Designing a minibinder against a Bacillaceae glutaredoxin

The site on this glutaredoxin, a small redox protein from Bacillaceae, poses a mixed chemical problem. Its mostly helical surface sets methionine, leucine and alanine side chains among polar groups and aspartates, so a binder has to cover greasy patches without stranding charges away from water. The starting minibinder has 94 residues and meets the site with its second and third helices. None of these binders has been made or assayed, and both structures and outcomes are computed.

Target sequence: MMNQVHFYTKTSCKLCDDAKAMLDTYQLMYDFEIIEHNIEEDEQLLEKYFLTIPVIKINHKELDAAELNMATLDDFLSENLPR

Starting binder sequence: SIVDRQLKEFKKFVKKLKKKVKEPKYKAKLEFIDSVRRKDFKKYETLKRQVKLGGAPGRSPETVLRMYEKAEETFKRSEVMAMKLLSALELIVQ

Predicted structure:
């Protein structure tokens, strides 16, 4: 299990909870690990992502809250994961 | 209509899978897939009605039309994705 999907989140965030459920669901179709990052634990992450969480990142590509839904997540995973 | 027929097939498939799925984690995924599709359909229906009424409070008719067109696209893609995910779930639980 080498493919890693980075998930930037915080506590008490309904949008983040929904995004995590989307990611969990897509493990039915894609082979990847979810690496969670609580931005509240890192000042640099907080500064970078506070206004855009939840953020899903594969390598250098990001999908943020403004664009995230089930369909755009599928596009993002299919374009950035092997196979 | 085509939408009505697709909705009937989707409901039938969800009902079939609910009988097969035993593990809580897969039941949660099934319920989540079903809930997202229902939410997307409801948003589409609401905006469709607002377009027919010529707008909504605090929004121009042009804005409502753009929101409706986006919601229609989202709902149509949501149907495709829901069926793909349910098919994947069916293979796993067999």
């Amino acid at each position: 299990m080498m493919n890693q999907v980075h998930f930037y989140t915080k506590t008490s965030c309904k949008l983040c909870d929904d995004a995590k459920a989307m990611l969990d669901t897509y493990q039915l179709m894609y082979d990847f690990e979810i690496i969670e990052h609580n931005i509240e634990e890192d000042e640099q992450l907080l500064e970078k992502y506070f206004l855009t969480i939840p953020v899903i990142k594969i390598n250098h590509k990001e999908l943020d809250a403004a664009e995230l839904n089930m369909a755009t997540l599928d596009d993002f995973l299919s374009e950035n994961l092997p196979r | 209509s085509i939408v009505d027929r697709q909705l009937k097939e989707f409901k039938k498939f969800v009902k079939k899978l609910k009988k097969k799925v035993k593990e809580p984690k897969y039941k949660a995924k099934l319920e989540f897939i079903d809930s997202v599709r229902r939410k997307d359909f409801k948003k589409y229906e609401t905006l469709k009605r607002q377009v027919k009424l010529g707008g909504a409070p605090g929004r121009s008719p042009e804005t409502v039309l753009r929101m409706y067109e986006k919601a229609e696209e989202t709902f149509k893609r949501s149907e495709v994705m829901a069926m793909k995910l349910l098919s994947a779930l069916e293979l796993i639980v067999q």

The first design makes two substitutions in binder helix 3, methionine 81 to valine and leucine 85 to glutamine. This variant is predicted to bind worse than the start, which remains the running best. Val81 keeps the target's Tyr26 and Asp74 but no longer reaches Ala71. Gln85 hydrogen bonds to target Thr25 and keeps Met29, while giving up Tyr26 and Leu28. The new bond may not repay the lost packing, though the two substitutions cannot be separated.

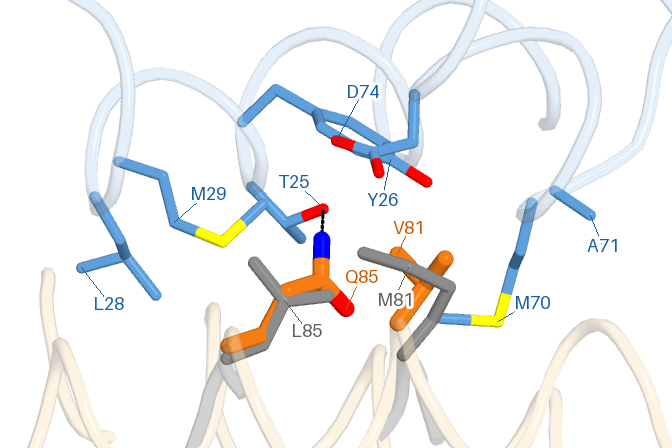
Methionine 81 to valine and leucine 85 to glutamine, with old side chains gray, new ones orange, and target residues including Thr25, Tyr26 and Ala71 blue. The close-ups each come from a single predicted structure, whose polar contacts are dashed; only those that persist from model to model count as bonds in the text.

Next comes phenylalanine 32 to arginine, in helix 2. Modelled binding after this substitution is far worse than that of the running best. Phe32 lies against the target's Ala21, Met22 and Met70, whereas the arginine variant cannot be placed reliably. A likely reason is that this nonpolar patch offers little compensation for burying a charge.

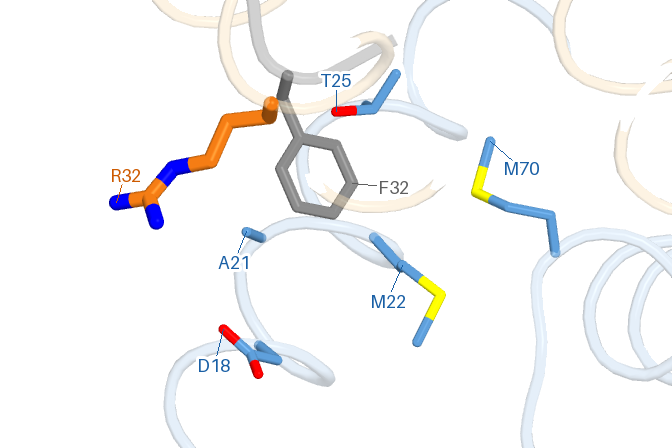
Phenylalanine 32 to arginine, with target Ala21, Met22 and Met70.

The same position then goes from phenylalanine 32 to valine. In silico, affinity improves, and this becomes the running best. Val32 keeps target Ala21 and trades Met22 and Met70 for Thr25. Other binder residues take over the methionines: Val36 meets Met22, and Met81 and Leu85 meet Met70. The smaller nonpolar side chain may let both helices settle more snugly.

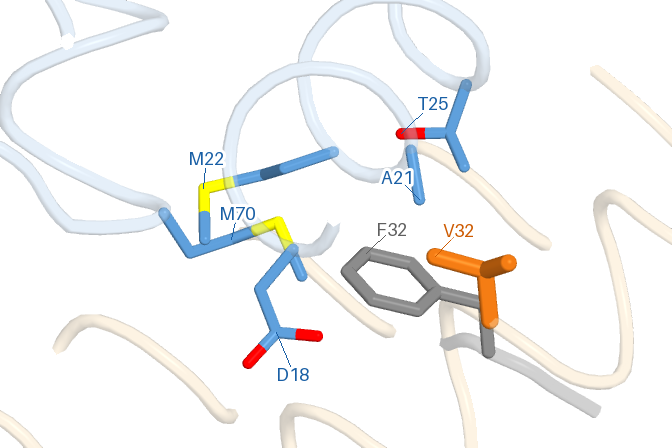
Phenylalanine 32 to valine, with target Ala21, Met22, Thr25 and Met70.

With Val32 carried forward, helix 3 receives serine 78 to asparagine. The variant is expected to bind worse than the running best. Ser78 only grazes target Met70, while Asn78 rests against it and hydrogen bonds to the backbone of Ala71. These contacts look favorable and do not explain the decline.

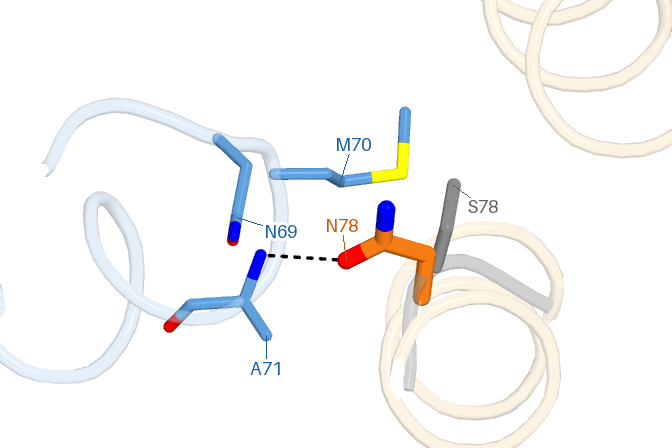
Serine 78 to asparagine, with target Asn69, Met70 and Ala71.

After leucine 85 to tyrosine, predicted binding is far worse than that of the running best. Leu85 sits among the target's Thr25, Tyr26, Met29 and Met70, and with tyrosine there, no dependable complex emerges. The rigid ring and its hydroxyl probably do not fit the space that leucine fills.

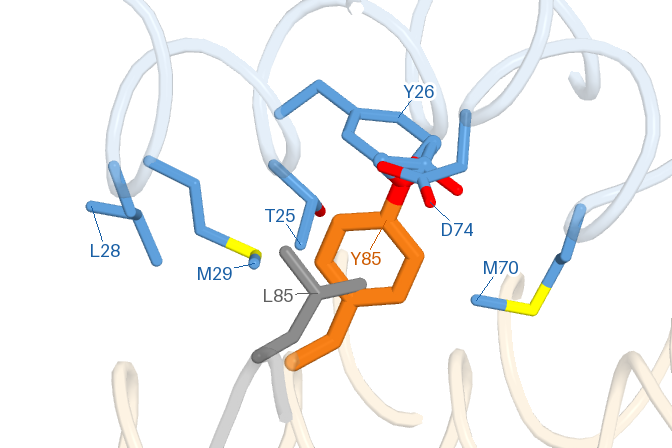
Leucine 85 to tyrosine, with target Thr25, Tyr26, Met29 and Met70.

One residue earlier, the substitution is lysine 84 to glutamate. Computed affinity falls sharply relative to the running best. Either side chain contacts target Met29, but the binder's Arg77 and Met81 now lose target Ala71, and its Ile92 loses target Leu28. Reversing the charge near a surface bearing Asp74 and Asp75 plausibly causes repulsion that loosens helix 3.

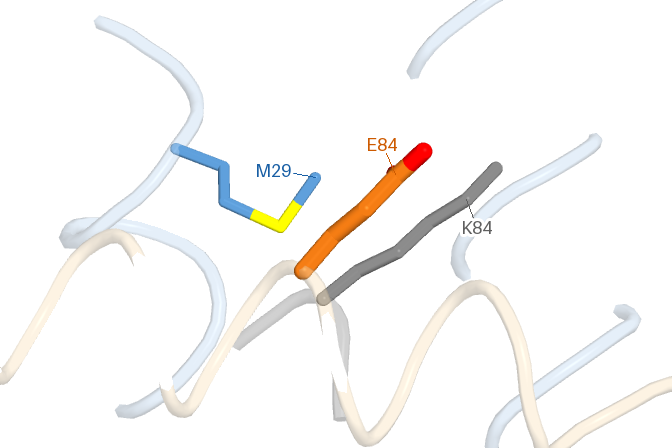
Lysine 84 to glutamate, with target Met29.

Another helix 3 design pairs leucine 85 to valine with alanine 88 to leucine. It is predicted to bind far worse than the running best. Beforehand, Leu85 fills its hydrophobic cluster and Ala88 touches target Leu28; afterwards, the binding geometry is uncertain. Valine may be too short, leucine may crowd Leu28, or both.

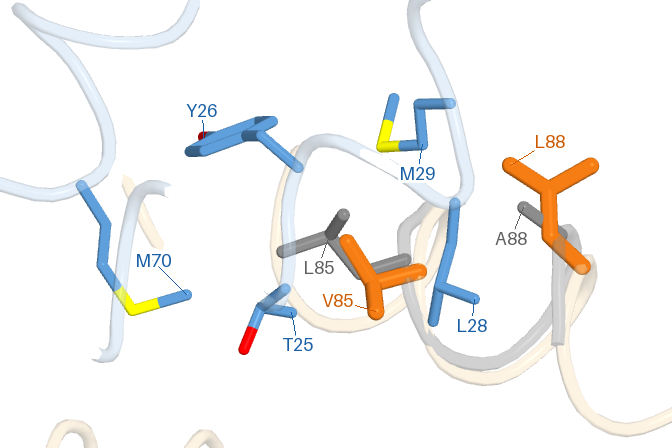
Leucine 85 to valine and alanine 88 to leucine, with target Tyr26, Leu28, Met29 and Met70.

Back in helix 2, the substitution is arginine 37 to isoleucine. Modelled binding is better than that of the running best, so Ile37 is carried forward with Val32. Neither arginine nor isoleucine makes a lasting contact with the target here. The effect may be indirect, and the contacts do not account for it.

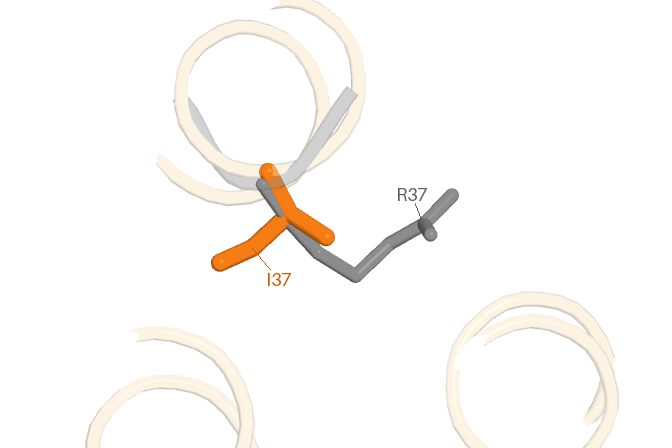
Arginine 37 to isoleucine, with no target residue near enough to be drawn.

The next design combines serine 78 to asparagine with methionine 81 to alanine. In silico, affinity improves, and both join the running best. Where Ser78 touched only target Met70, Asn78 lies against Asn69 and Met70 and hydrogen bonds to the backbones of Met70 and Ala71. Ala81 gives up methionine's contacts with target Tyr26, Met29 and Asp74, keeps Ala71 and adds Met70. Binder Lys84 gains a salt bridge to target Asp74, while the binder's Val32, Thr74 and Arg77 lose their packing against target Thr25, Asn69 and Ala71, respectively.

Since Asn78 was unfavorable earlier alongside Met81, shrinking residue 81 may give asparagine a better approach and open Asp74 to the lysine. Alanine is not tried alone, however, so the gain belongs to the pair.

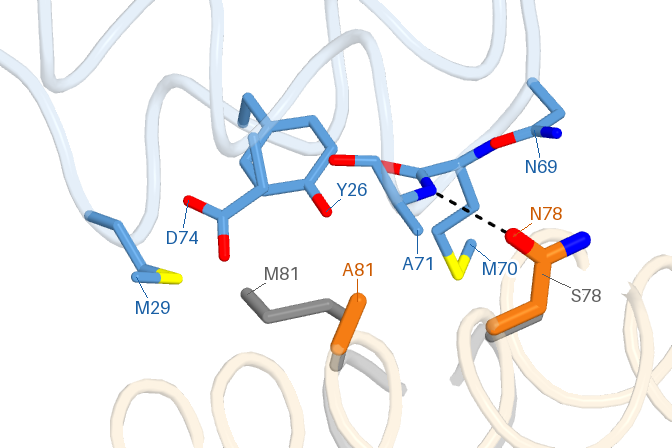
Serine 78 to asparagine and methionine 81 to alanine, with target Asn69, Met70, Ala71 and Asp74.

Valine 36 to methionine, in helix 2, comes together with arginine 77 to methionine, in helix 3. This variant is expected to bind about equally, and the running best stands. Met36 adds target Ala21 to valine's Met22 and Met70, while Met77 forfeits the salt bridge to target Asp75 and only brushes Ala71. Binder Val32 regains target Thr25, and binder Ile37 and Ala82 reach Met70 as Leu85 leaves it. The gains and losses may cancel.

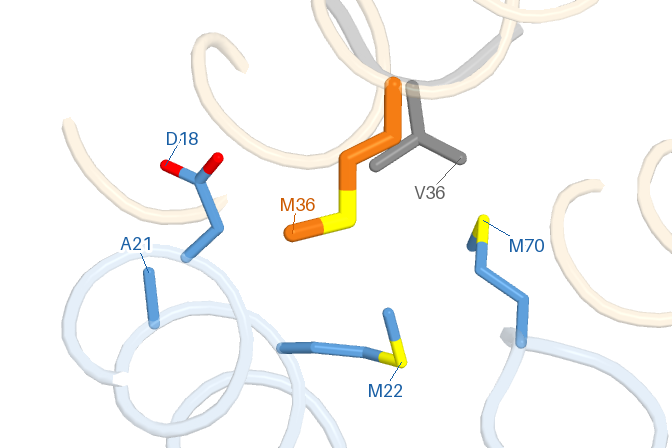
Valine 36 to methionine, with target Ala21, Met22 and Met70.

After isoleucine 92 to lysine, near the end of helix 3, predicted binding is on par with that of the running best, which keeps isoleucine. Ile92 leans on target Leu28, and Lys92 hardly reaches it. This edge contact seems dispensable, perhaps because other binder residues also cover Leu28.

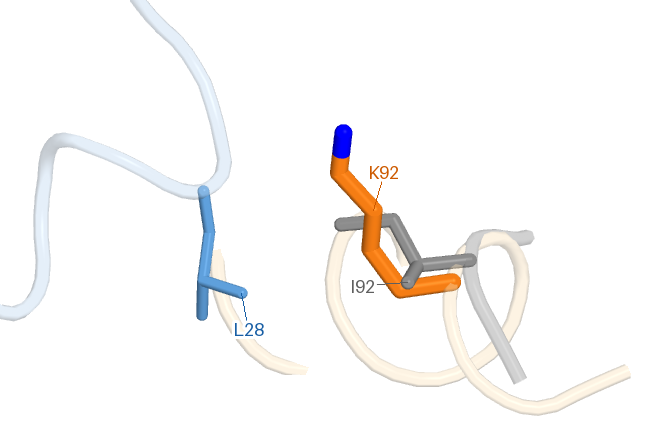
Isoleucine 92 to lysine, with target Leu28.

With isoleucine 33 to serine, in helix 2, computed affinity declines relative to the running best. Ile33 sits against target Thr25, whereas serine only skims Thr25 and Met70. Binder Val32 picks up target Met22, but this apparently does not replace the nonpolar surface that isoleucine supplies.

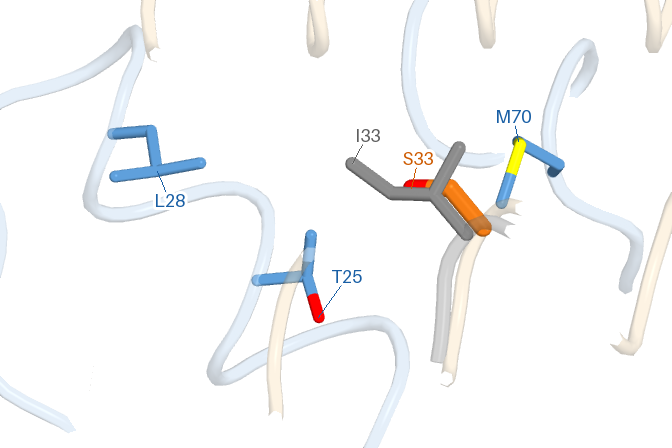
Isoleucine 33 to serine, with target Thr25, Leu28 and Met70.

A design with lysine 84 to arginine and leucine 85 to arginine is predicted to bind far worse than the running best. Before the change, Lys84 engages target Met29 and Asp74, and Leu85 contacts target Thr25, Tyr26, Leu28, Met29 and Met70. The variant has no trustworthy bound arrangement. A charge in leucine's greasy seat is the likelier cause, though this pair alone cannot show it.

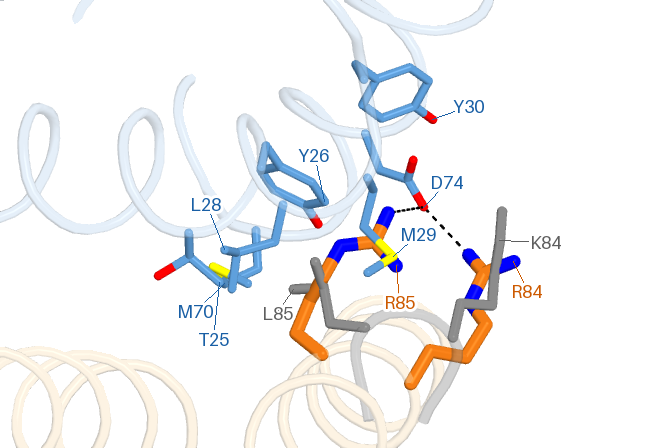
Lysine 84 to arginine and leucine 85 to arginine, with target Tyr26, Met29, Met70 and Asp74.

After valine 36 to tryptophan and asparagine 78 to histidine, modelled binding is worse than that of the running best. Trp36 keeps target Met22 and Met70 and adds Thr25. His78 stays against target Asn69 and Met70 but lacks asparagine's backbone hydrogen bonds. Binder Ala81 loses Met70 and Ala71, and Leu85 loses Met70, suggesting that one or both rings prop helix 3 away from the target.

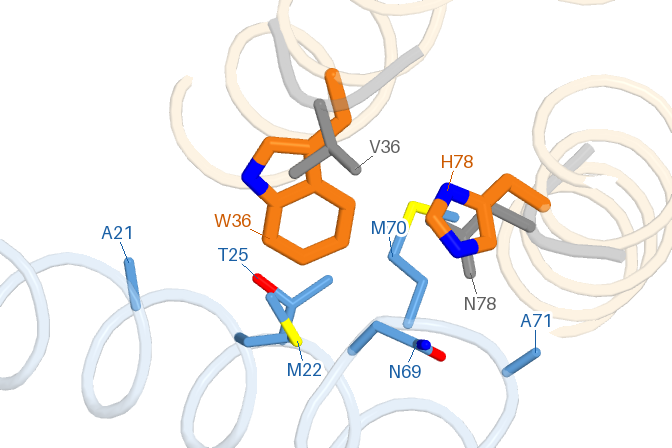
Valine 36 to tryptophan and asparagine 78 to histidine, with target Met22, Thr25, Asn69 and Met70.

Asparagine 78 to tryptophan is then paired with lysine 84 to arginine. In silico, affinity drops far below that of the running best. Trp78 still contacts target Asn69 and Met70 but exchanges the backbone bonds to Met70 and Ala71 for a hydrogen bond to Asn69. Arg84 keeps lysine's partners and adds a hydrogen bond to target Tyr30. The binder's Val36, Ala81 and Leu85 lose target Met22, Ala71 and Met70, respectively, as though added bulk wedges the surfaces apart.

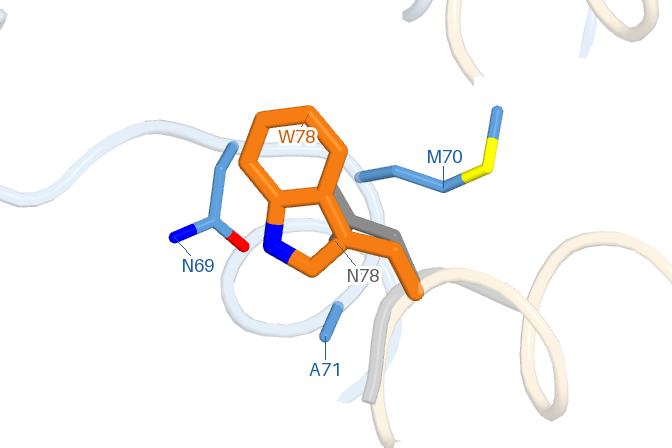
Asparagine 78 to tryptophan, with target Asn69, Met70 and Ala71.

Changing the binder's own tyrosine 26 to methionine, in helix 2, gives a variant expected to bind about equally, and it is not kept. Both side chains cover target Leu28, and binder Arg77 regains target Ala71. Nonpolar contact seems sufficient here, with or without a ring.

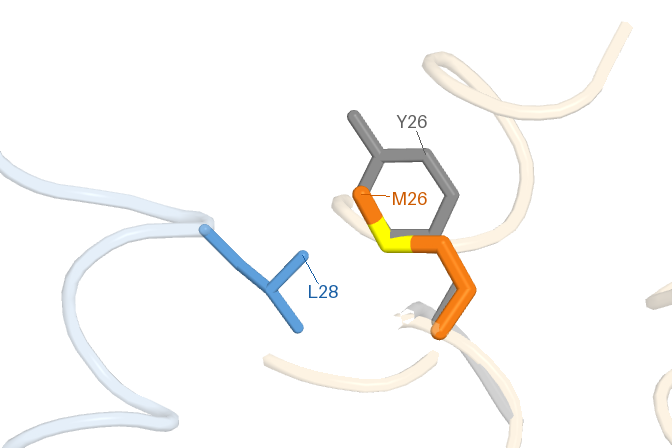
Binder tyrosine 26 to methionine, with target Leu28.

After lysine 84 to arginine alone, predicted binding is on par with that of the running best, so lysine stays. Arginine preserves the contact with target Met29 and the salt bridge to Asp74, and its extra hydrogen bond to Tyr30 brings no clear benefit. This points to Arg85 and Trp78 as the probable liabilities in the earlier pairs containing Arg84.

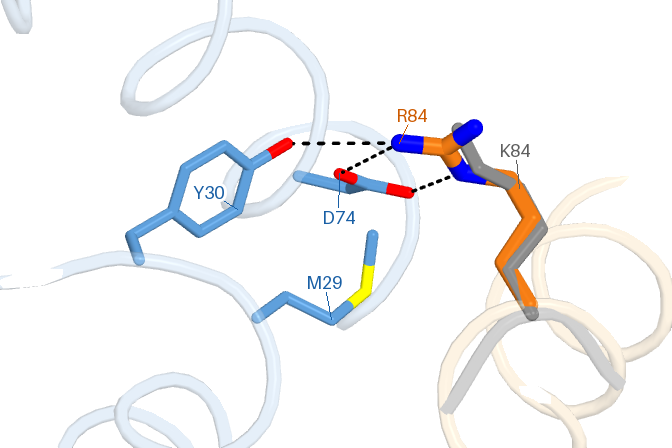
Lysine 84 to arginine, with target Met29, Tyr30 and Asp74.

With valine 36 to glutamine, computed affinity is level with the running best, which is unchanged. Glutamine contacts target Met22 and Met70 as valine does, presumably through its methylene groups. Binder Lys39 also ceases to lie near the similarly charged target Lys14, without an evident net gain.

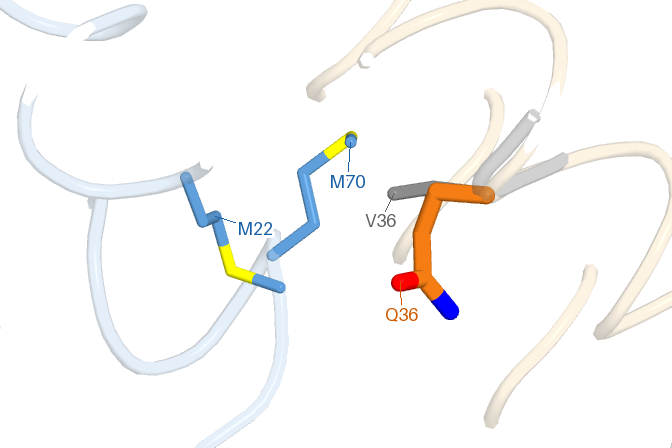
Valine 36 to glutamine, with target Met22 and Met70.

The arginine 77 to lysine variant is predicted to bind about as well as the running best, and is not carried forward. Arg77 forms a salt bridge with target Asp75, whereas Lys77 merely grazes Ala71. That bridge probably contributes little, consistent with the earlier design containing Met77.

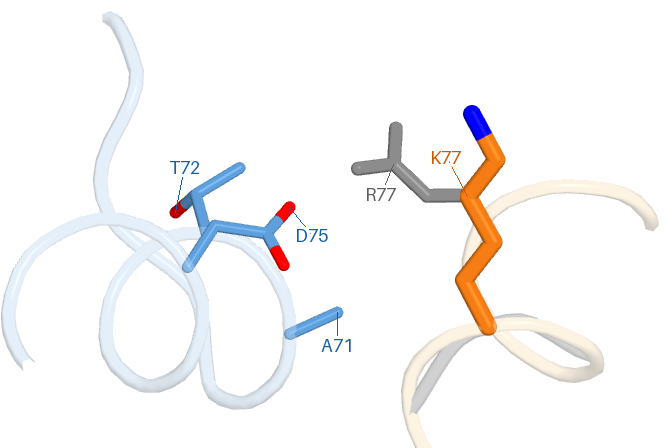
Arginine 77 to lysine, with target Ala71, Thr72 and Asp75.

The best design overall carries phenylalanine 32 to valine, arginine 37 to isoleucine, serine 78 to asparagine and methionine 81 to alanine. It is predicted to bind far better than the start, and its interface is modelled with confidence.

Final binder sequence: SIVDRQLKEFKKFVKKLKKKVKEPKYKAKLEVIDSVIRKDFKKYETLKRQVKLGGAPGRSPETVLRMYEKAEETFKRNEVAAMKLLSALELIVQ

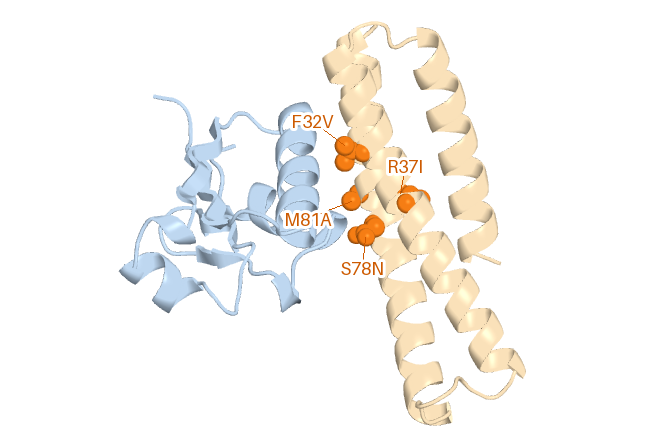
The whole final complex, with the target pale blue, the binder pale orange, and side chains that differ from the start as orange spheres.

For this target, the predictions favor a closely fitted hydrophobic center built around binder Leu85, which touches target Thr25, Tyr26, Leu28, Met29 and Met70. Every design replacing it fares worse, although only tyrosine is tried alone. On helix 2 they favor a small nonpolar residue at 32 against target Ala21, isoleucine over serine at 33 against Thr25, and, for unclear reasons, isoleucine over arginine at 37. On helix 3 they favor Asn78 together with Ala81, an arrangement that bonds to the target backbone at Met70 and Ala71, and a positive side chain at 84 beside target Asp74.

Binder positions 26, 36, 77 and 92 appear more forgiving, each accepting a substitution with little predicted effect. The things to avoid are arginine at 32, polar or oversized side chains at 85, a negative charge at 84 and, probably, bulky rings at 78.